Engineer: What surface of the target does this binder cover?

Analyst: The target is liver-type fatty acid-binding protein, and the binder covers a largely hydrophobic surface formed by its helices and strands, with polar and charged groups among them. All structures and binding effects here are computed predictions, not laboratory measurements.

Engineer: The target sequence is: MAFNGKYELQSQENLEAFMKAIGFPDDLIQKGKDVKSVTEFVQNGNHFVVTTTSGPRVQRNEFTVGEEAELETMTGEKIKTTVNLVDGKLVANLKGVTSVTEVSGDLLIDVLTLNDIVFKRTSKRI

The starting design, a 67-residue minibinder, is: MSKEEKIKIYSERLQLTEAIIFLLDEFPEFFAFADDDPELEKEYEKRLSKFEKIRKILRKIIKELKQ

Backbone model:
């Protein structure tokens, strides 16, 4: 199961540009660069349980590839989406944000796109 | 500008606003620092509240145009 494991957030690319575009001041942007987060994937075939822990906050979502799922945000908002597996990558559209997630060796790579702004997160298997 | 053109423009703005709220709400890069510093929590909530107000206004405008 290619995605199985725990991954610790290591780096982000274009975070600053992304945060500036939506109006964040520089001190918040710098704090965002230093956040600690662990994401766990439990994959059984096409079924996924993904748990992200950031300090006291825990987010758990469950989906099956190709089937519409109802995902829950940190504030309890419900989002209906279908996560697809395309060339070994998880692809979803979440409120107009395109998410492409893949595993490359020990790295979990998550690329988020909103219009022309691309934000990339890289996490390492722990 | 026609009614249909206004609906298209406001709907595009609404879609962008929805995406921004989603990002603020889902990714620790945007919110996790708030737990450690009350002033940073206040700034985060200010940004989120601003976009939630914009979303509410856009939803109302689009609803009235479609009546």
């Amino acid at each position: 199961m290619a995605f199985n494991g725990k991954y610790e957030l290591q780096s982000q690319e274009n975070l600053e540009a992304f945060m500036k575009a939506i109006g964040f001041p520089d001190d918040l942007i710098q704090k965002g660069k230093d956040v600690k987060s662990v994401t766990e994937f439990v994959q059984n075939g096409n079924h996924f349980v993904v748990t992200t822990t950031s300090g006291p906050r825990v987010q758990r979502n469950e989906f099956t590839v190709g089937e519409e799922a109802e995902l829950e945000t940190m504030t309890g908002e419900k989002i209906k989406t279908t996560v697809n597996l395309v060339d070994g990558k998880l692809v979803a559209n979440l409120k107009g944000v395109t998410s492409v997630t893949e595993v490359s060796g020990d790295l979990l790579i998550d690329v988020l796109t909103l219009n022309d702004i691309v934000f990339k997160r890289t996490s390492k298997r722990i | 500008m026609s009614k249909e053109e206004k609906i298209k423009i406001y709907s595009e703005r609404l879609q962008l606003t929805e995406a921004i709220i989603f990002l603020l709400d889902e990714f620790p890069e945007f919110f996790a620092f708030a737990d450690d510093d009350p002033e940073l929590e206040k700034e985060y909530e200010k940004r989120l509240s601003k976009f939630e107000k914009i979303r509410k206004i856009l939803r109302k405008i689009i609803k009235e145009l479609k009546q």

What happens with F22Y and D25H, in the binder's first helix?

Analyst: This mutant comes out ahead in the prediction. Tyr22 keeps phenylalanine's contacts with the target's Ile79, Leu94, Lys95 and Val97 and adds Thr73. His25 replaces an aspartate close to the target's Glu77 and still hydrogen-bonds to Thr75. Relieving that charge repulsion may help, though neither swap is isolated. Both carry forward, and each mutant builds on, and is compared with, the best design so far.

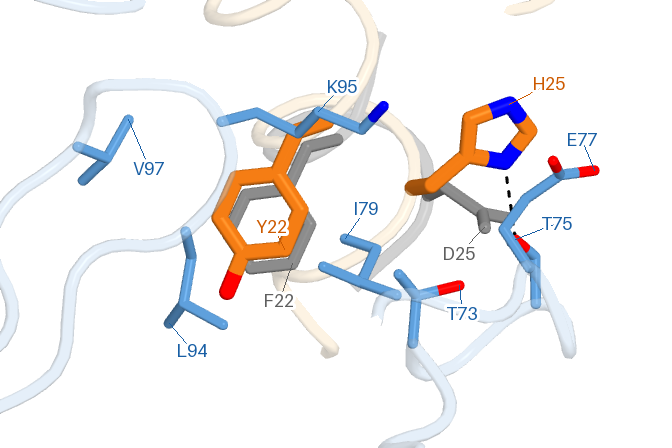
F22Y and D25H, with old side chains gray, new ones orange, and target residues, including Thr73, Glu77 and Ile79, blue. These views use one predicted model apiece and draw its polar contacts as dashes; some don't hold up in repeat predictions, and the text doesn't count them.

Engineer: What about L24R with F31Q, in the same helix?

Analyst: The pair is expected to hurt greatly. Arg24 keeps leucine's contact with the target's Ile22, adds its Phe24 and hydrogen-bonds to its Gly23 backbone. Gln31 grazes the target, where Phe31 has no stable partner. But the binder shifts, losing contacts with the target's Lys95, Val97 and Leu114, which may outweigh those gains.

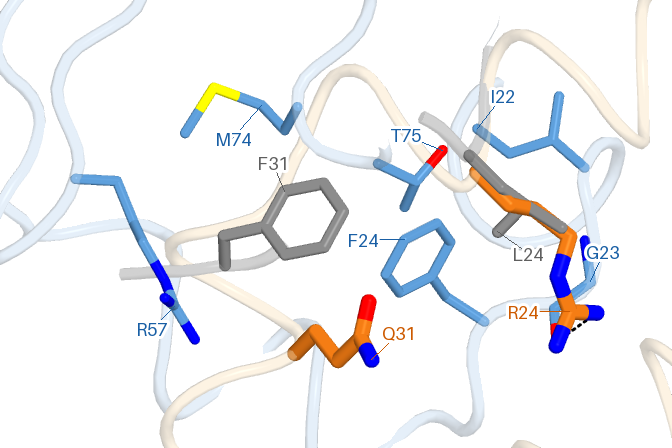
L24R and F31Q, with target residues including Ile22, Gly23 and Phe24.

Engineer: And L16K, Y22M and L23V, also in the first helix?

Analyst: This mutant is less likely to bind, by the model. Binder position 16 trades the target's Leu114 for Asn115, Met22 loses the target's Thr73, and Val23 keeps its Phe18 but no longer reaches Val97. Thinner hydrophobic packing is a plausible cause, with no single swap to blame.

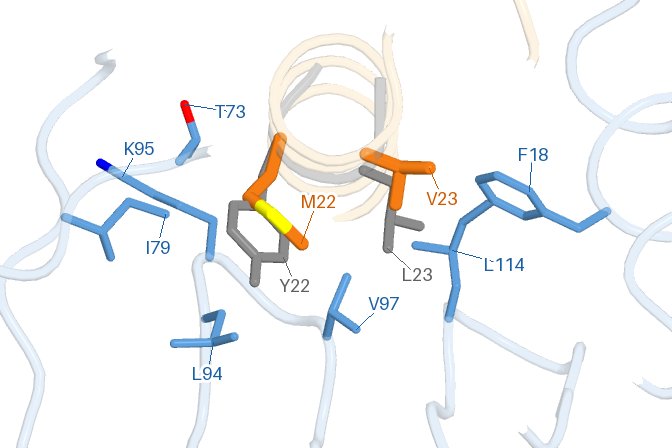
Y22M and L23V, with target residues including Phe18, Thr73 and Val97.

Engineer: How do E26M and F31L fare with D35K, in the binder's loop?

Analyst: They come out behind in the prediction. Glu26 hydrogen-bonds to the target's Gln59, whereas Met26 lies against its Leu112. Leu31 gains contact with the target's Arg57 and Met74, and position 35 only brushes the target's Pro56 either way. The lost polar bond is one possible cost.

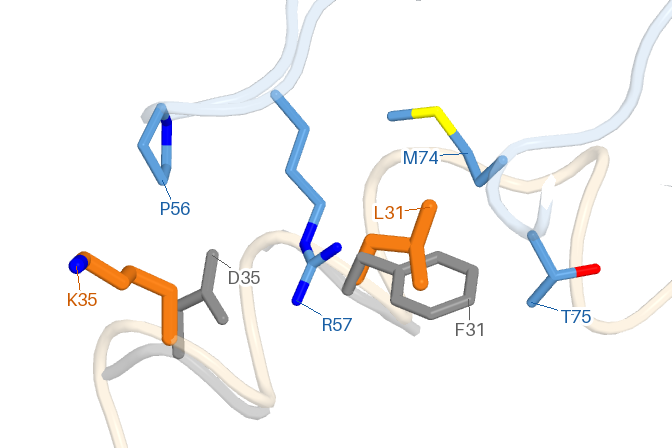
F31L and D35K, with the target's Pro56, Arg57, Met74 and Thr75.

Engineer: What about F31S with Y44I, in the first and second helices respectively?

Analyst: The mutant falls far behind in the prediction. Ser31 gains the target's Arg57 and Met74, and Ile44 rests on the target's Phe24, which tyrosine only skims. The binder's Gln15 loses its hydrogen bond to the target's Lys95 backbone, but the contacts hardly explain so large a drop.

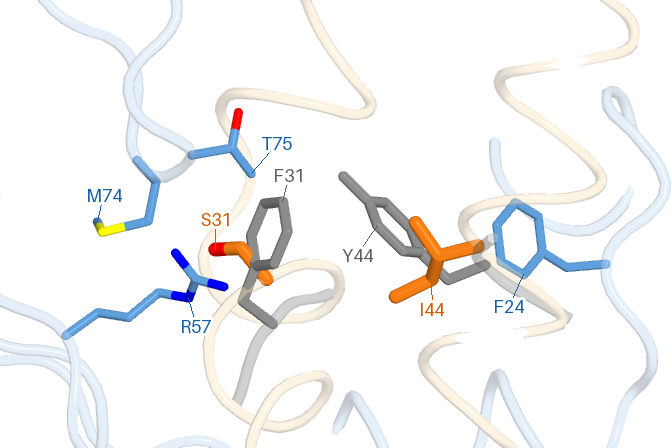
F31S and Y44I, with the target's Phe24, Arg57, Met74 and Thr75.

Engineer: And F31E alone?

Analyst: It comes out about level in the prediction and is not kept. Unlike phenylalanine, Glu31 forms a salt bridge with the target's Arg57, but the binder shifts and its Glu43 leaves the target's Leu28. The ring at 31 appears dispensable, which casts suspicion on L24R and Y44I without proving either harmful.

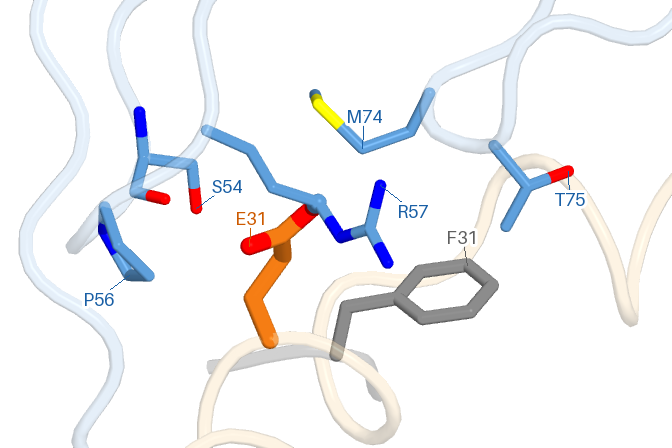
F31E, with target residues including Pro56, Arg57 and Met74.

Engineer: What does E26M do by itself?

Analyst: It is expected to hurt. Met26 touches the target's Thr73 but gives up glutamate's hydrogen bond to Gln59, and the binder's Gln15 again loses its bond to the target backbone. This suggests that a greasy contact cannot replace the polar one at 26.

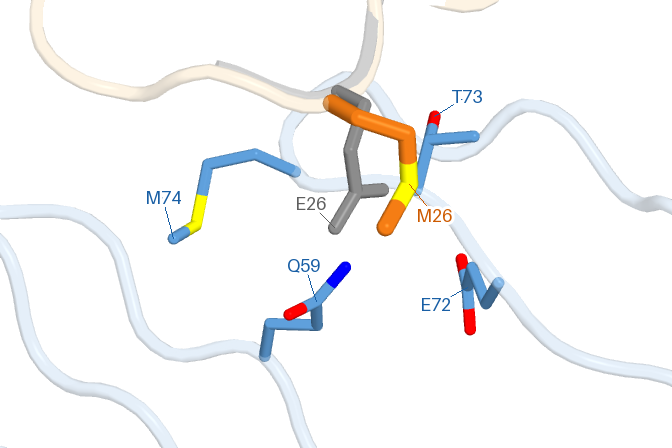
E26M, with the target's Gln59, Glu72, Thr73 and Met74.

Engineer: How about A19M, E29Q and F33D, along the first helix?

Analyst: This mutant is far less likely to bind, by the model. It cannot be placed reliably on the target, so its contacts are unknown. Beforehand, Ala19 sits against the target's Leu114, Glu29 pairs with the target's Arg121, and Phe33 has no consistent partner. Crowding at 19 or the altered charges could contribute.

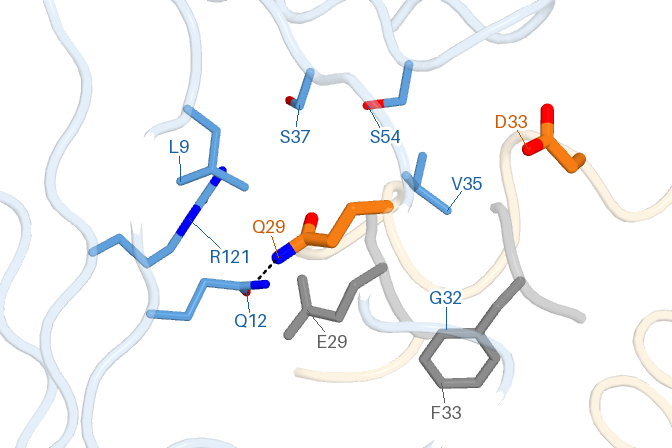
E29Q and F33D, with target residues including Val35, Ser54 and Arg121.

Engineer: And I20K, in that helix too?

Analyst: It is expected to help, and it joins the best design so far. Ile20 touches the target's Ile22, while Lys20 lies along its Gly23 and Phe24. Lysine's long, flexible chain may suit this loop by packing against it while leaving the charge in water. No new salt bridge appears.

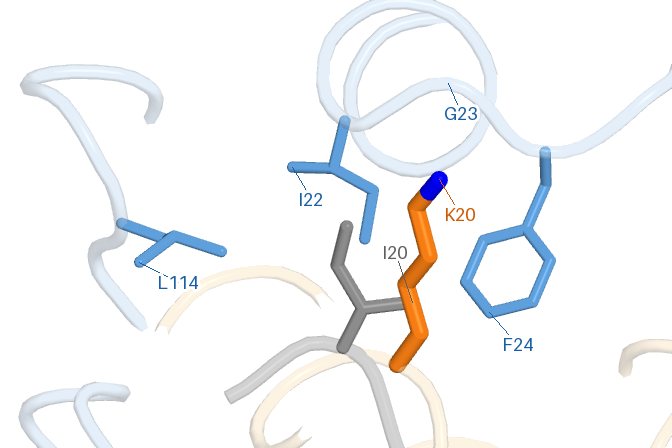
I20K, with the target's Ile22, Gly23, Phe24 and Leu114.

Engineer: What about H25F with A32V, further along?

Analyst: They come out far behind in the prediction. Phe25 touches the target's Met74 and Thr75, but histidine's hydrogen bonds to those residues disappear. Val32 meets the target's Val35, giving up alanine's backbone bond to Leu28, and the binder shifts. Losing these polar anchors probably matters, though the swaps cannot be separated.

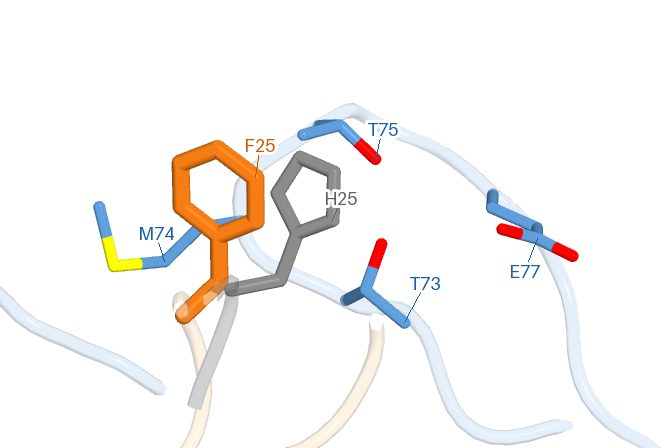
H25F, with the target's Thr73, Met74, Thr75 and Glu77.

Engineer: How do L24F, E26Q and P28A, all in the first helix, fare?

Analyst: The mutant is more likely to bind, by the model, and all three swaps carry forward. The binder's new Phe24 keeps leucine's contact with the target's Phe24 and adds Gly23. Gln26 preserves glutamate's hydrogen bonds to the target's Gln59 and Met74 backbone. Ala28 only grazes the target's Arg57 and Thr75, where proline sits closely, but alanine generally suits a helix better. Which swap supplies the gain is unresolved.

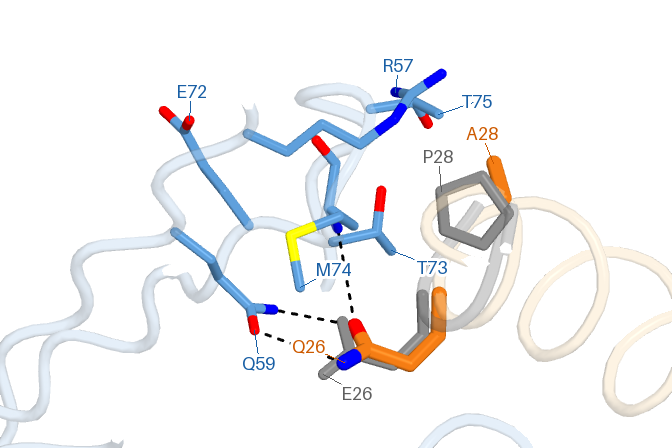
E26Q and P28A, with target residues including Arg57, Gln59 and Met74.

Engineer: And Y22V and F33I, with F51H in the second helix?

Analyst: Together they are expected to hurt. Val22 loses tyrosine's contacts with the target's Thr73 and Leu94. Phe33 by now lies across the target's Asp34, Val35, Lys36 and Ser54, while Ile33 reaches only Lys31. His51 turns a faint contact with the target's Ile22 into a hydrogen bond to its backbone, apparently too little to offset the lost aromatic packing.

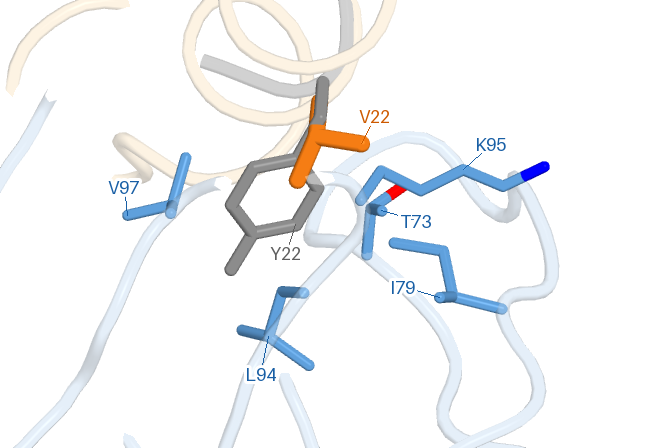
Y22V, with target residues including Thr73, Ile79 and Leu94.

Engineer: What does S49K do in the second helix?

Analyst: Predicted binding is about unchanged, so serine stays. Neither side chain holds a lasting contact with the target, which probably explains the indifference.

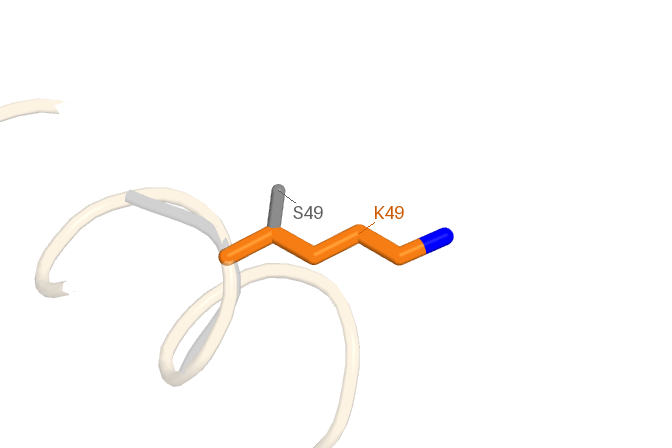
S49K, with no target residue near enough to draw.

Engineer: And E18K, in the first helix?

Analyst: It comes out behind in the prediction. Glu18 rests against the target's Lys95, whereas Lys18 scarcely reaches it, and the binder's Gln15 loses the target's Gly96. Repulsion between the two lysines is a reasonable inference.

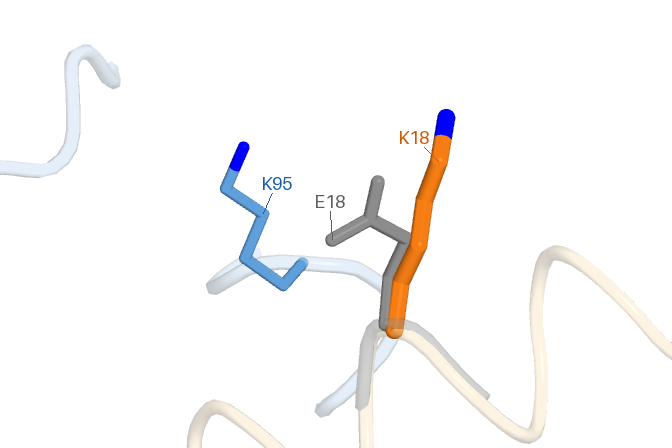
E18K, with the target's Lys95.

Engineer: What about A32D, near that helix's end?

Analyst: It is expected to make little difference and is not adopted. Asp32 keeps alanine's contact with the target's Pro56 and adds a salt bridge to Arg57. Meanwhile the binder's Glu29 loses its bridge to the target's Arg121, so the changes may cancel.

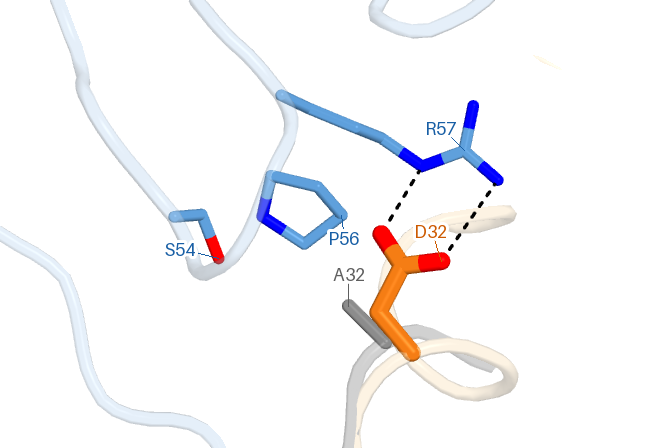
A32D, with the target's Ser54, Pro56 and Arg57.

Engineer: And E29Y, a turn earlier?

Analyst: The mutant is about as likely to bind, by the model, so glutamate stays. Tyr29 gives up the salt bridge to the target's Arg121 and the hydrogen bond to Ser54, but extends its packing to the target's Val35 and Arg57. Broader contact seems to compensate for the polar bonds.

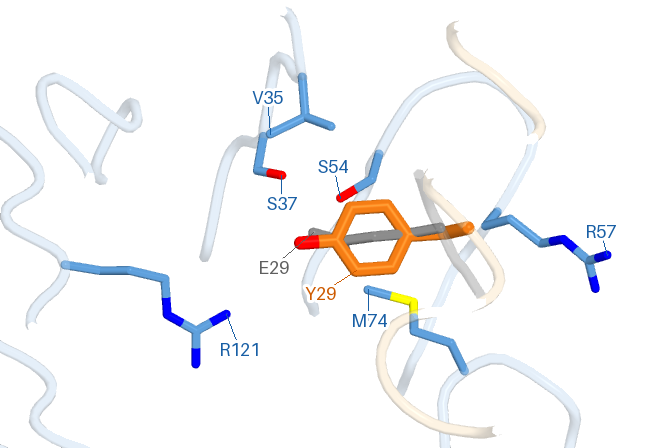
E29Y, with target residues including Val35, Ser54, Arg57 and Arg121.

Engineer: Which design is best overall?

Analyst: The one carrying I20K, F22Y, L24F, D25H, E26Q and P28A. It comes out far ahead of the start in the prediction, with a confidently modelled interface. Its sequence is: MSKEEKIKIYSERLQLTEAKIYLFHQFAEFFAFADDDPELEKEYEKRLSKFEKIRKILRKIIKELKQ

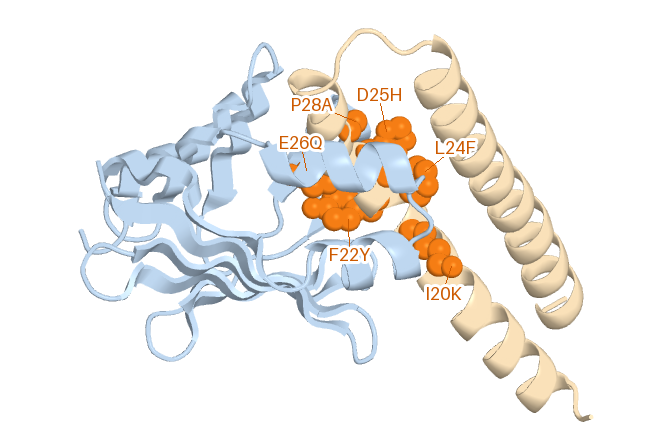
The whole final complex, with the target pale blue, the binder pale orange, and side chains that differ from the start as orange spheres.

Engineer: So what does this target want from a binder?

Analyst: The predictions favor a first helix rich in hydrophobic side chains. The binder's Leu16 and Ala19 cover the target's Leu114, Tyr22 its Ile79 and Leu94, and Leu23 its Phe18 and Val97. The binder's Phe27 and Phe30, never varied, both meet the target's Met19 and Phe24, while Phe33 covers its Val35. Lysine at 20 and phenylalanine at 24 appear to suit the target's stretch from Ile22 to Phe24, and second-helix positions 40, 43, 44 and 47 add support around its Pro25 and Leu28.

They also favor well-placed polar groups: histidine at 25 by the target's Thr75 and Glu77, glutamine or glutamate at 26 for its Gln59, and glutamate at 18 by its Lys95. Binder positions 29, 31, 32 and 49 tolerate the single swaps tried, though new salt bridges to the target's Arg57 bring no predicted gain.

The predictions argue most directly against lysine at 18 and methionine at 26. Less certainly, because those swaps come in groups, they argue against smaller side chains at 22, 23, 33 and 44, arginine at 24, and phenylalanine at 25.